Biochemist: The target is a glyoxalase/bleomycin resistance/extradiol dioxygenase family protein from Calditrichota, and the binder is a nanobody, numbered sequentially.

Target: MMVLIDEVLETCLYVNDIDVAEEFYSRLLNAAAYSRQGERHVFFRVGKTMLLLFNPDETGKPGSVPAHGARGPGHVAFTVSHARIDFWHARLRELDIEIEQEHDWPSGGKSIYFRDPFNNSLELATKDTWP

Starting binder: EVQLLESGGGLVQPGGSLRLSCAASGRTSDIHRMAWFRQAPGKERELVSEITRSGFTRYADSVKGRFTISRDNSKNTLYLQMNSLKPEDTAVYYCNAAASDGWRPTDYWGQGTLVTVSS

Backbone model:
């Protein structure tokens, strides 16, 4: 029997304004933040996975865990079902979020790309994008 | 280290209105989310509505359009305006605050205020 890593527990994006990040991701995810620490971070639970929004100006400082930080646009994809693609087109418009690109993958998967306020690339994608 | 005190409950007829208040005291600067929960007899406690420091709100489907959550950040006071009340809204209503200065929230709860909707 092989002992393997089970799954990705968390992913993160870097932002430079935690208030703006909290507002945007609360509206996008239709959920309150799981936790927040001042101007350092705001965390959201998305299904079984955690989405962590960090301010690299703060996470680069010494603290209770090792420092980290990155600059420039990051990328995260969120899973949505095929049945909800039309809903998400309408929802993004309702949220005043411009769709940057839509893509049909050879697998039959579908993606909708857009940006958060920090120019991170966000994606709504169907699971069959990765068969 | 956060204390929550609810008020505004009482007896009201169907179709009536009530406004609940929750005063928060103590280390209120760490509160990032406040909420109203309710528990009817024989049922589990359920979320009614929540509001974040930035003003994001969410409502249970059963109360959407009838209840409005708000907060006064300067007074650290949470409100729930309950309109068009129905007998199924009868419950003890609890104020909840999620506070964190770190990784995981600590939940604080008030003692509850009873709302009875009956003719």
């Amino acid at each position: 029997m092989m002992v393997l890593i089970d799954e990705v527990l968390e992913t993160c994006l870097y932002v430079n304004d935690i208030d703006v990040a909290e507002e945007f991701y609360s509206r996008l995810l239709n959920a309150a933040a799981y936790s927040r620490q001042g101007e350092r971070h705001v965390f959201f639970r998305v299904g079984k996975t955690m989405l962590l929004l960090f301010n690299p100006d703060e996470t680069g400082k010494p603290g209770s865990v090792p420092a980290h930080g990155a600059r420039g646009p990051g990328h995260v994809a969120f899973t949505v079902s095929h049945a909800r693609i039309d809903f998400w087109h309408a929802r993004l418009r309702e949220l005043d979020i411009e769709i940057e690109q839509e893509h049909d993958w050879p697998s039959g998967g579908k993606s909708i790309y857009f940006r958060d306020p920090f120019n991170n690339s966000l994606e709504l994608a169907t699971k069959d994008t990765w068969p | 280290e956060v204390q929550l005190l609810e008020s505004g409950g009482g007896l009201v007829q169907p179709g009536g209105s009530l406004r609940l208040s929750c005063a928060a005291s103590g280390r209120t600067s760490d509160i990032h989310r406040m909420a109203w929960f309710r528990q009817a007899p024989g049922k589990e406690r359920e979320l009614v509505s929540e509001i974040t420091r930035s003003g994001f709100t969410r409502y249970a489907d059963s109360v959407k359009g009838r209840f409005t959550i708000s907060r006064d950040n300067s007074k650290n006071t949470l409100y729930l305006q309950m309109n068009s009340l129905k007998p199924e809204d009868t419950a003890v209503y609890y104020c909840n605050a999620a506070a964190s200065d770190g990784w995981r929230p600590t939940d604080y709860w008030g003692q509850g205020t009873l709302v009875t909707v009956s003719s």

Where is the site?

Structural biologist: It spans a helix, the loop after it and nearby strands. Structures and outcomes here are all computed predictions, with nothing measured.

Biochemist: The first round puts tryptophan in place of the binder's Phe56, which lies against target Ser26, Arg27, Asn30, Ala31 and Ala32. Does that reduce affinity?

Structural biologist: No, predicted affinity rises, making this the running best. The larger ring meets the same residues, perhaps covering them better, and binder Ser54 gains hydrogen bonds to target Glu22.

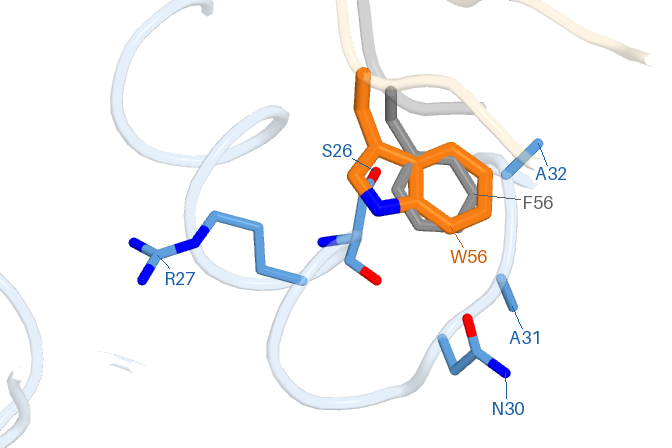
Tryptophan in place of Phe56 near target Ser26, Arg27 and Asn30, with the old side chain gray, the new orange and target residues blue. In every panel, a dashed line is a polar contact in that particular model; a bond that most other predictions lack is treated as absent in the text.

Biochemist: Would valine in place of Thr52, which touches target Ala32 from CDR2, destabilise the complex?

Structural biologist: No, predicted stability is about the same, so threonine stays. The similarly shaped valine touches target Ala32 and Glu22, suggesting the hydroxyl matters little.

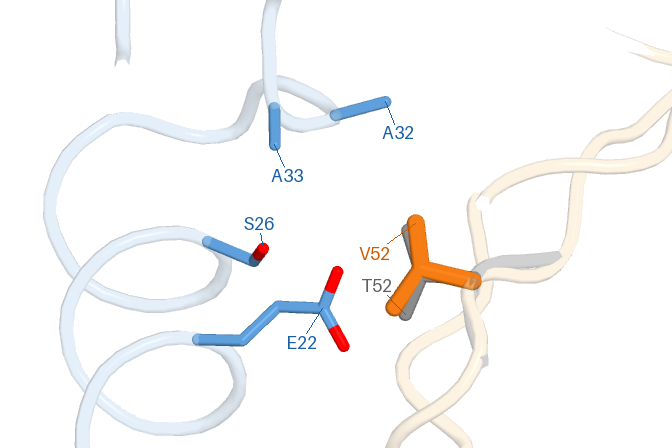
Valine in place of Thr52, near target Glu22 and Ala32.

Biochemist: Next come arginine in place of His32, alanine in place of Thr52 and lysine in place of Arg104. The histidine contacts target Ala33 through Arg36, the threonine meets Ala32, and Arg104 grazes Tyr34. Is this a better binder?

Structural biologist: No, it is predicted to be far poorer, with no reliable placement. Target Arg36 might repel the new arginine, but no swap is isolated.

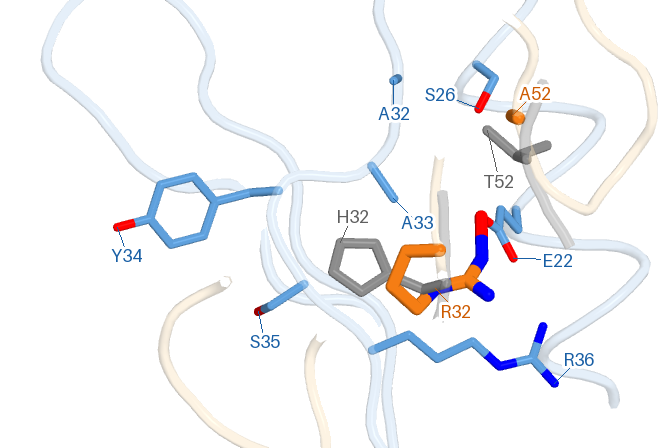
Arginine in place of His32 and alanine in place of Thr52, near target Ala32 through Arg36.

Biochemist: Binder Arg58 hydrogen-bonds to the backbone of target Asn30. Does tyrosine in its place reduce affinity?

Structural biologist: Yes, predicted affinity falls sharply, and the pose becomes uncertain. Tyrosine probably cannot reproduce the bond from arginine's long, flexible side chain.

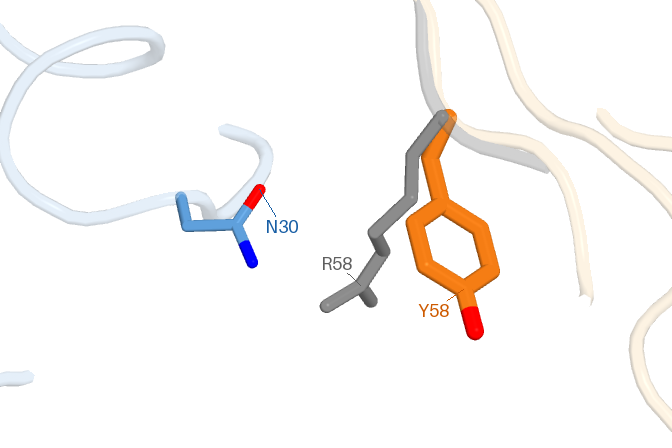
Tyrosine in place of Arg58, overlaid near target Asn30.

Biochemist: Would alanine in place of Thr57 and proline in place of Trp103 destabilise the complex? Thr57 has no lasting contact, while Trp103 bonds through its backbone to target Ser35 and rests against His41, Phe43 and Val65.

Structural biologist: Yes, severely: the prediction finds no dependable pose. Proline is the likelier cause, lacking both the broad ring and a backbone NH, though the swaps come together.

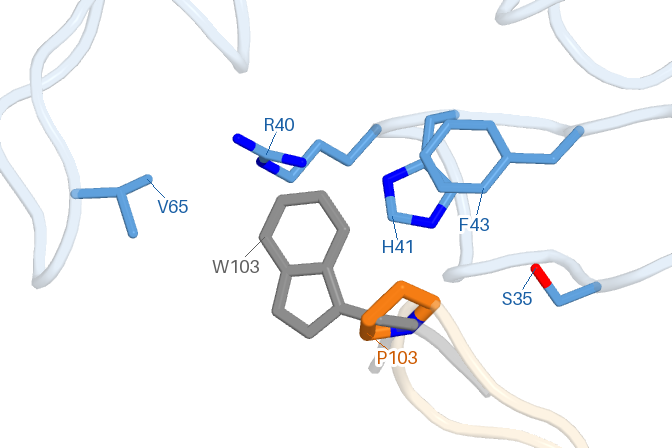
Proline in place of Trp103, near target Ser35, His41, Phe43 and Val65.

Biochemist: Now take glutamate in place of Arg53, histidine in place of Ser54 and leucine in place of Pro105. The old residues contact target Arg36, the Glu22–Glu23 pair and Tyr34, respectively. Does this beat the running best?

Structural biologist: No, it is predicted to bind far worse, in a different pose. Glu53 skims target Glu23, His54 meets Glu23 and Arg27, and Leu105 moves to Asn16, Asp17, Val20 and Phe118. The acidic helix may repel glutamate, but any of the swaps could contribute.

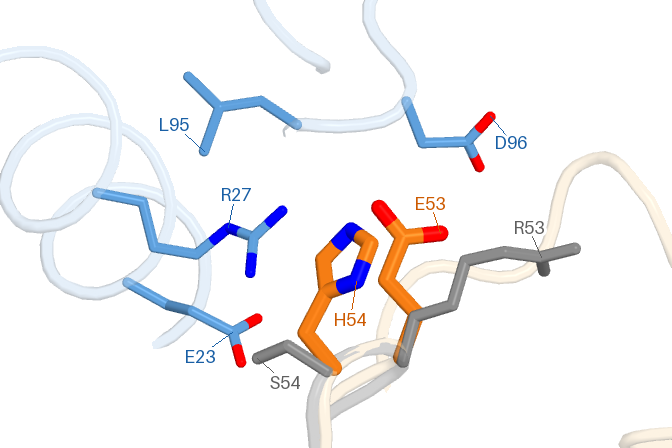
Glutamate in place of Arg53 and histidine in place of Ser54, overlaid near target Glu23 and Arg27.

Biochemist: In CDR3, Gly102 makes a backbone hydrogen bond to target His41. Does isoleucine in its place reduce affinity?

Structural biologist: Yes, predicted affinity drops steeply, with no convincing pose. The loop probably needs glycine's small size or backbone freedom.

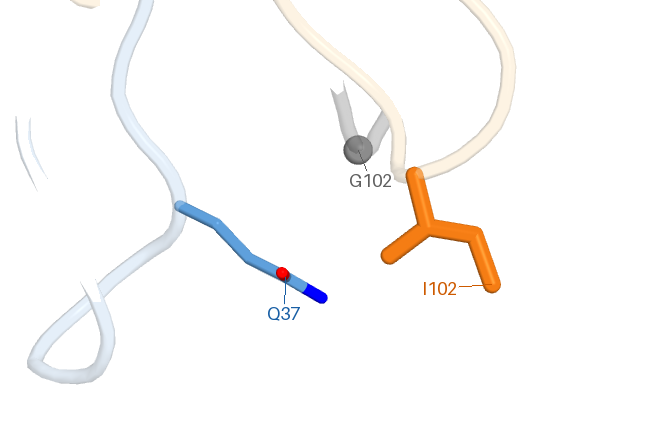
Isoleucine in place of Gly102, overlaid near target Gln37.

Biochemist: Would asparagine in place of Trp56, which covers the end of the target helix and the following loop, destabilise the complex?

Structural biologist: Yes, the modelled complex is greatly destabilised and has no settled pose. A small polar amide presumably buries too little hydrophobic surface.

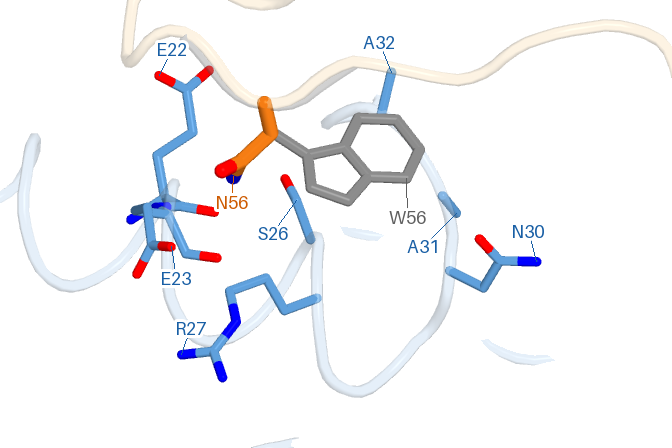
Asparagine in place of Trp56, overlaid near target Ser26, Arg27 and Asn30.

Biochemist: Does phenylalanine in place of Arg104, which only brushes target Tyr34, make a better binder?

Structural biologist: Yes, it is predicted to be better and becomes the running best. Phe104 sits against Tyr34, and contact between the rings plausibly outweighs the loss of binder Ser54's backbone bond to target Glu22.

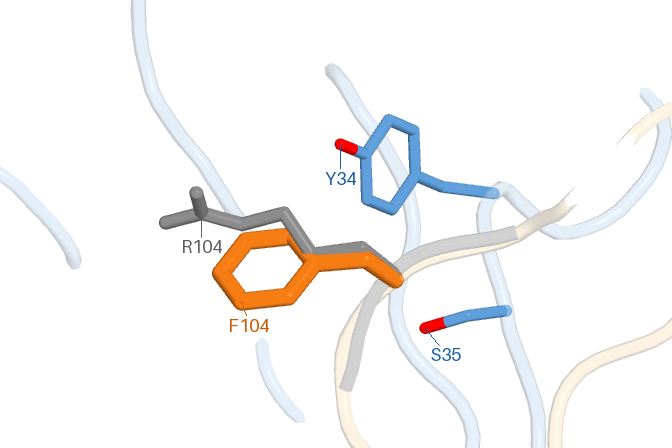
Phenylalanine in place of Arg104, near target Tyr34 and Ser35.

Biochemist: Next are leucine in place of His32, glutamine in place of Ser54 and glutamate in place of Asp107. His32 now touches target Ser35 and Arg36, Ser54 grazes Asp19, Glu22 and Glu23, and Asp107 has no persistent contact. Is affinity reduced?

Structural biologist: No, predicted affinity rises, and all three carry forward. Leu32 meets target Ala33 and Ser35, Gln54 hydrogen-bonds to Glu22 and Ser26, and Glu107 stays uninvolved. Binder Arg53 gains a salt bridge to Glu22, and Gly102 a backbone bond to Arg36, while Trp56 leaves Ser26, Asn30 and Ala31. The new polar bonds may explain the gain, but no single swap can be credited.

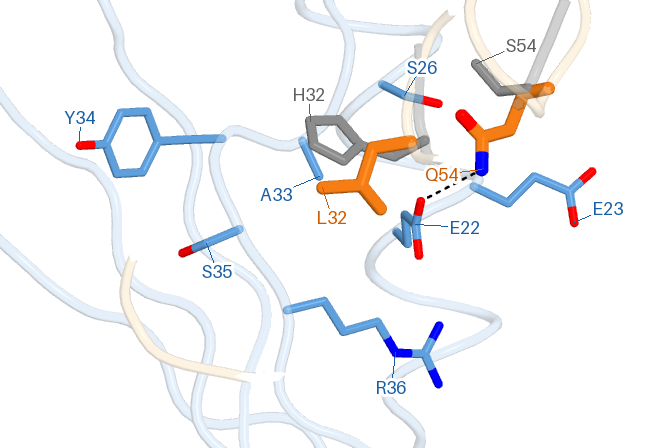
Leucine in place of His32 and glutamine in place of Ser54, overlaid near target Glu22, Ser26, Ala33 and Ser35.

Biochemist: Would phenylalanine in place of Leu32, lysine in place of Arg53 and leucine in place of Phe104 destabilise the complex? The old residues hold the contacts just described, at target Ala33 and Ser35, Glu22, and Tyr34.

Structural biologist: Yes, predicted stability falls drastically, leaving no trustworthy pose. Each swap keeps the broad chemistry, so shape may matter, though the cause is unresolved.

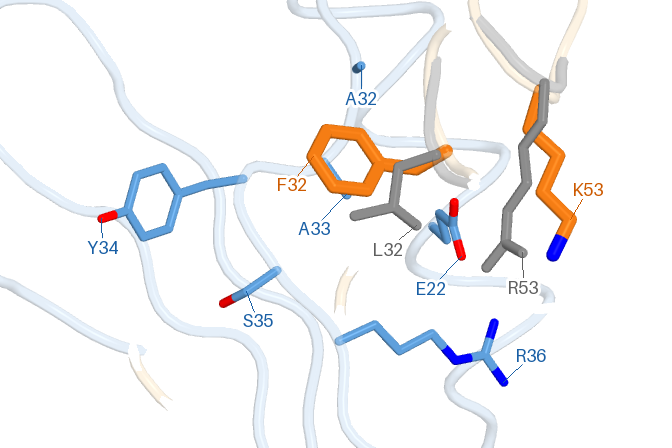
Phenylalanine in place of Leu32 and lysine in place of Arg53, overlaid near target Glu22, Ala33 and Ser35.

Biochemist: Binder Arg53 pairs with target Glu22 but also sits near the like charge of Arg36. Does asparagine in its place give a better binder?

Structural biologist: No, a poorer one is predicted. Asn53 holds no stable contact, suggesting the salt bridge is worth more than the repulsion costs.

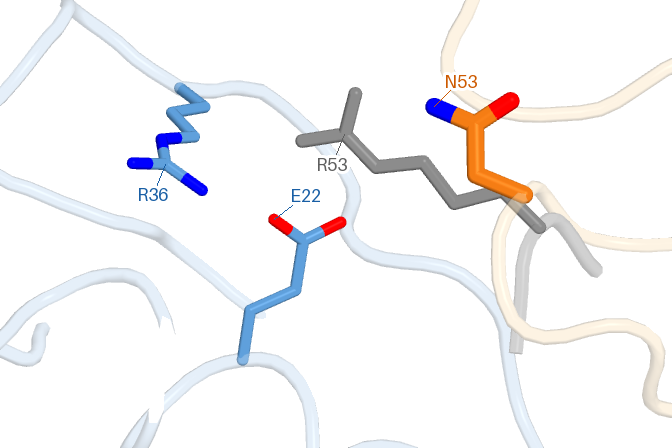
Asparagine in place of Arg53, near target Glu22 and Arg36.

Biochemist: Do serine in place of Asp101 and proline in place of Gly102 reduce affinity? Asp101 skims target Arg36 and Gln37, and Gly102 bonds to Arg36 and His41.

Structural biologist: Yes, predicted affinity is much lower. Ser101 grazes target Ser35 and Arg36. Pro102 touches Gln37 and keeps the His41 bond but loses the one to Arg36, probably for want of an NH. Binder Ser100 also stops packing against Ser35, and Trp103 against Arg40. Either swap could contribute.

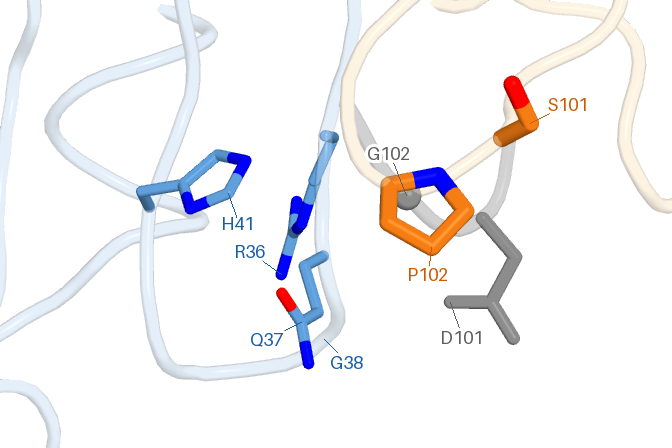
Serine in place of Asp101 and proline in place of Gly102, near target Arg36, Gln37 and His41.

Biochemist: Consider aspartate in place of Ser100, glutamate in place of Asp101 and serine in place of Gly102. Ser100 touches target Ser35 and bonds to Arg36's backbone, and the other two sit as before. Would the complex be destabilised?

Structural biologist: Yes, heavily, with no credible pose predicted. Larger side chains may crowd this stretch against the strand, though their effects cannot be separated.

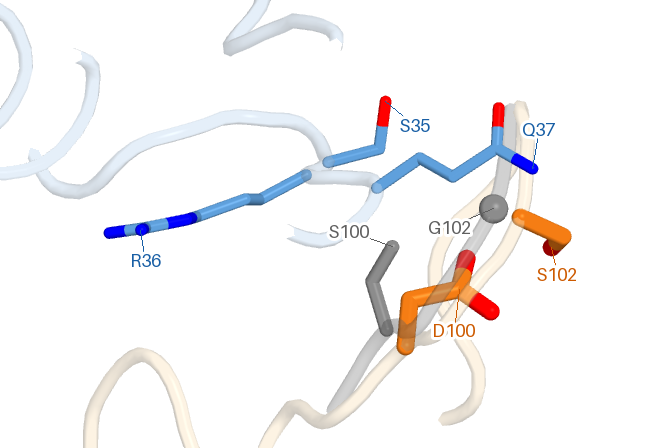
Aspartate in place of Ser100 and serine in place of Gly102, near target Ser35, Arg36 and Gln37.

Biochemist: What about histidine in place of Gln54 and isoleucine in place of Trp56? Gln54 bonds to target Glu22 and Ser26, and Trp56 now leans on Arg27 and Arg91. Is this a better binder?

Structural biologist: Yes, it is predicted to be better, and both swaps stay. His54 rests against target Glu22 and Glu23 without glutamine's hydrogen bonds, and Ile56 meets Ser26 and Asn30. A compact hydrophobic group may fit this pose better, but the credit cannot be divided.

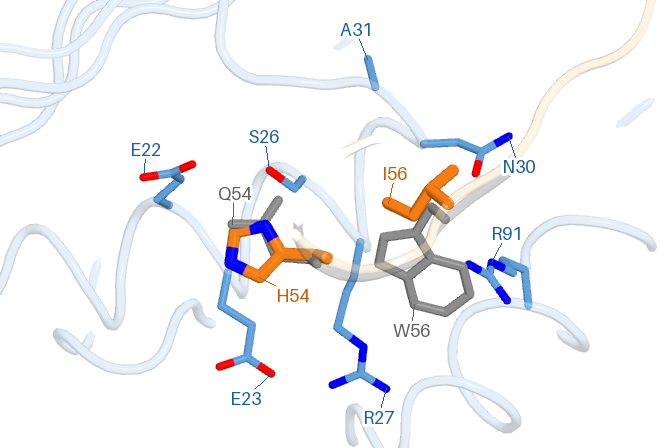
Histidine in place of Gln54 and isoleucine in place of Trp56, near target Glu22, Glu23, Ser26 and Asn30.

Biochemist: Which design is best overall?

Structural biologist: That last one, predicted to bind far better than the start, with a confidently modelled interface.

Its sequence: EVQLLESGGGLVQPGGSLRLSCAASGRTSDILRMAWFRQAPGKERELVSEITRHGITRYADSVKGRFTISRDNSKNTLYLQMNSLKPEDTAVYYCNAAASDGWFPTEYWGQGTLVTVSS

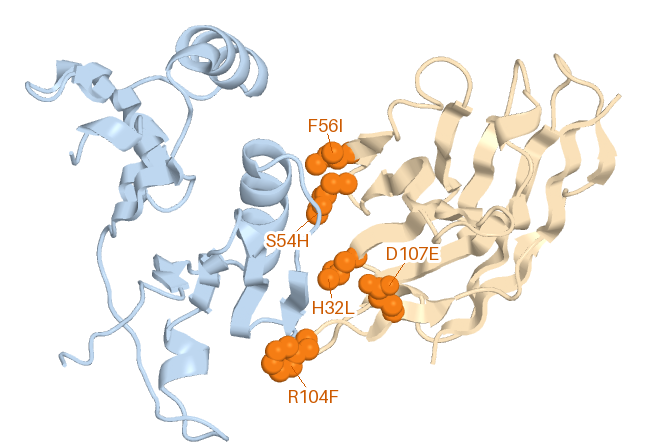
The whole final complex, with the target pale blue, the binder pale orange and side chains that differ from the start as orange spheres.

Biochemist: So what does this target want from a binder?

Structural biologist: Along the target's strands, the predictions favor binder Ser100 and Gly102 bonding to the backbone of Arg36, Trp103 covering His41, Phe43 and Val65, and aromatic Phe104 with Pro105 against Tyr34. Leu32 fits beside target Ala33 and Ser35. Around the helix, they favor Arg53 pairing with target Glu22, His54 against Glu22 and Glu23, a hydrophobic residue at binder position 56, and Arg58 reaching the backbone of Asn30. Binder position 52 accepts threonine or valine.

The predictions argue against replacing Gly102, giving up either of those arginines, or putting a small polar side chain at 56. Proline at 103 also looks risky, though it appears only alongside another swap.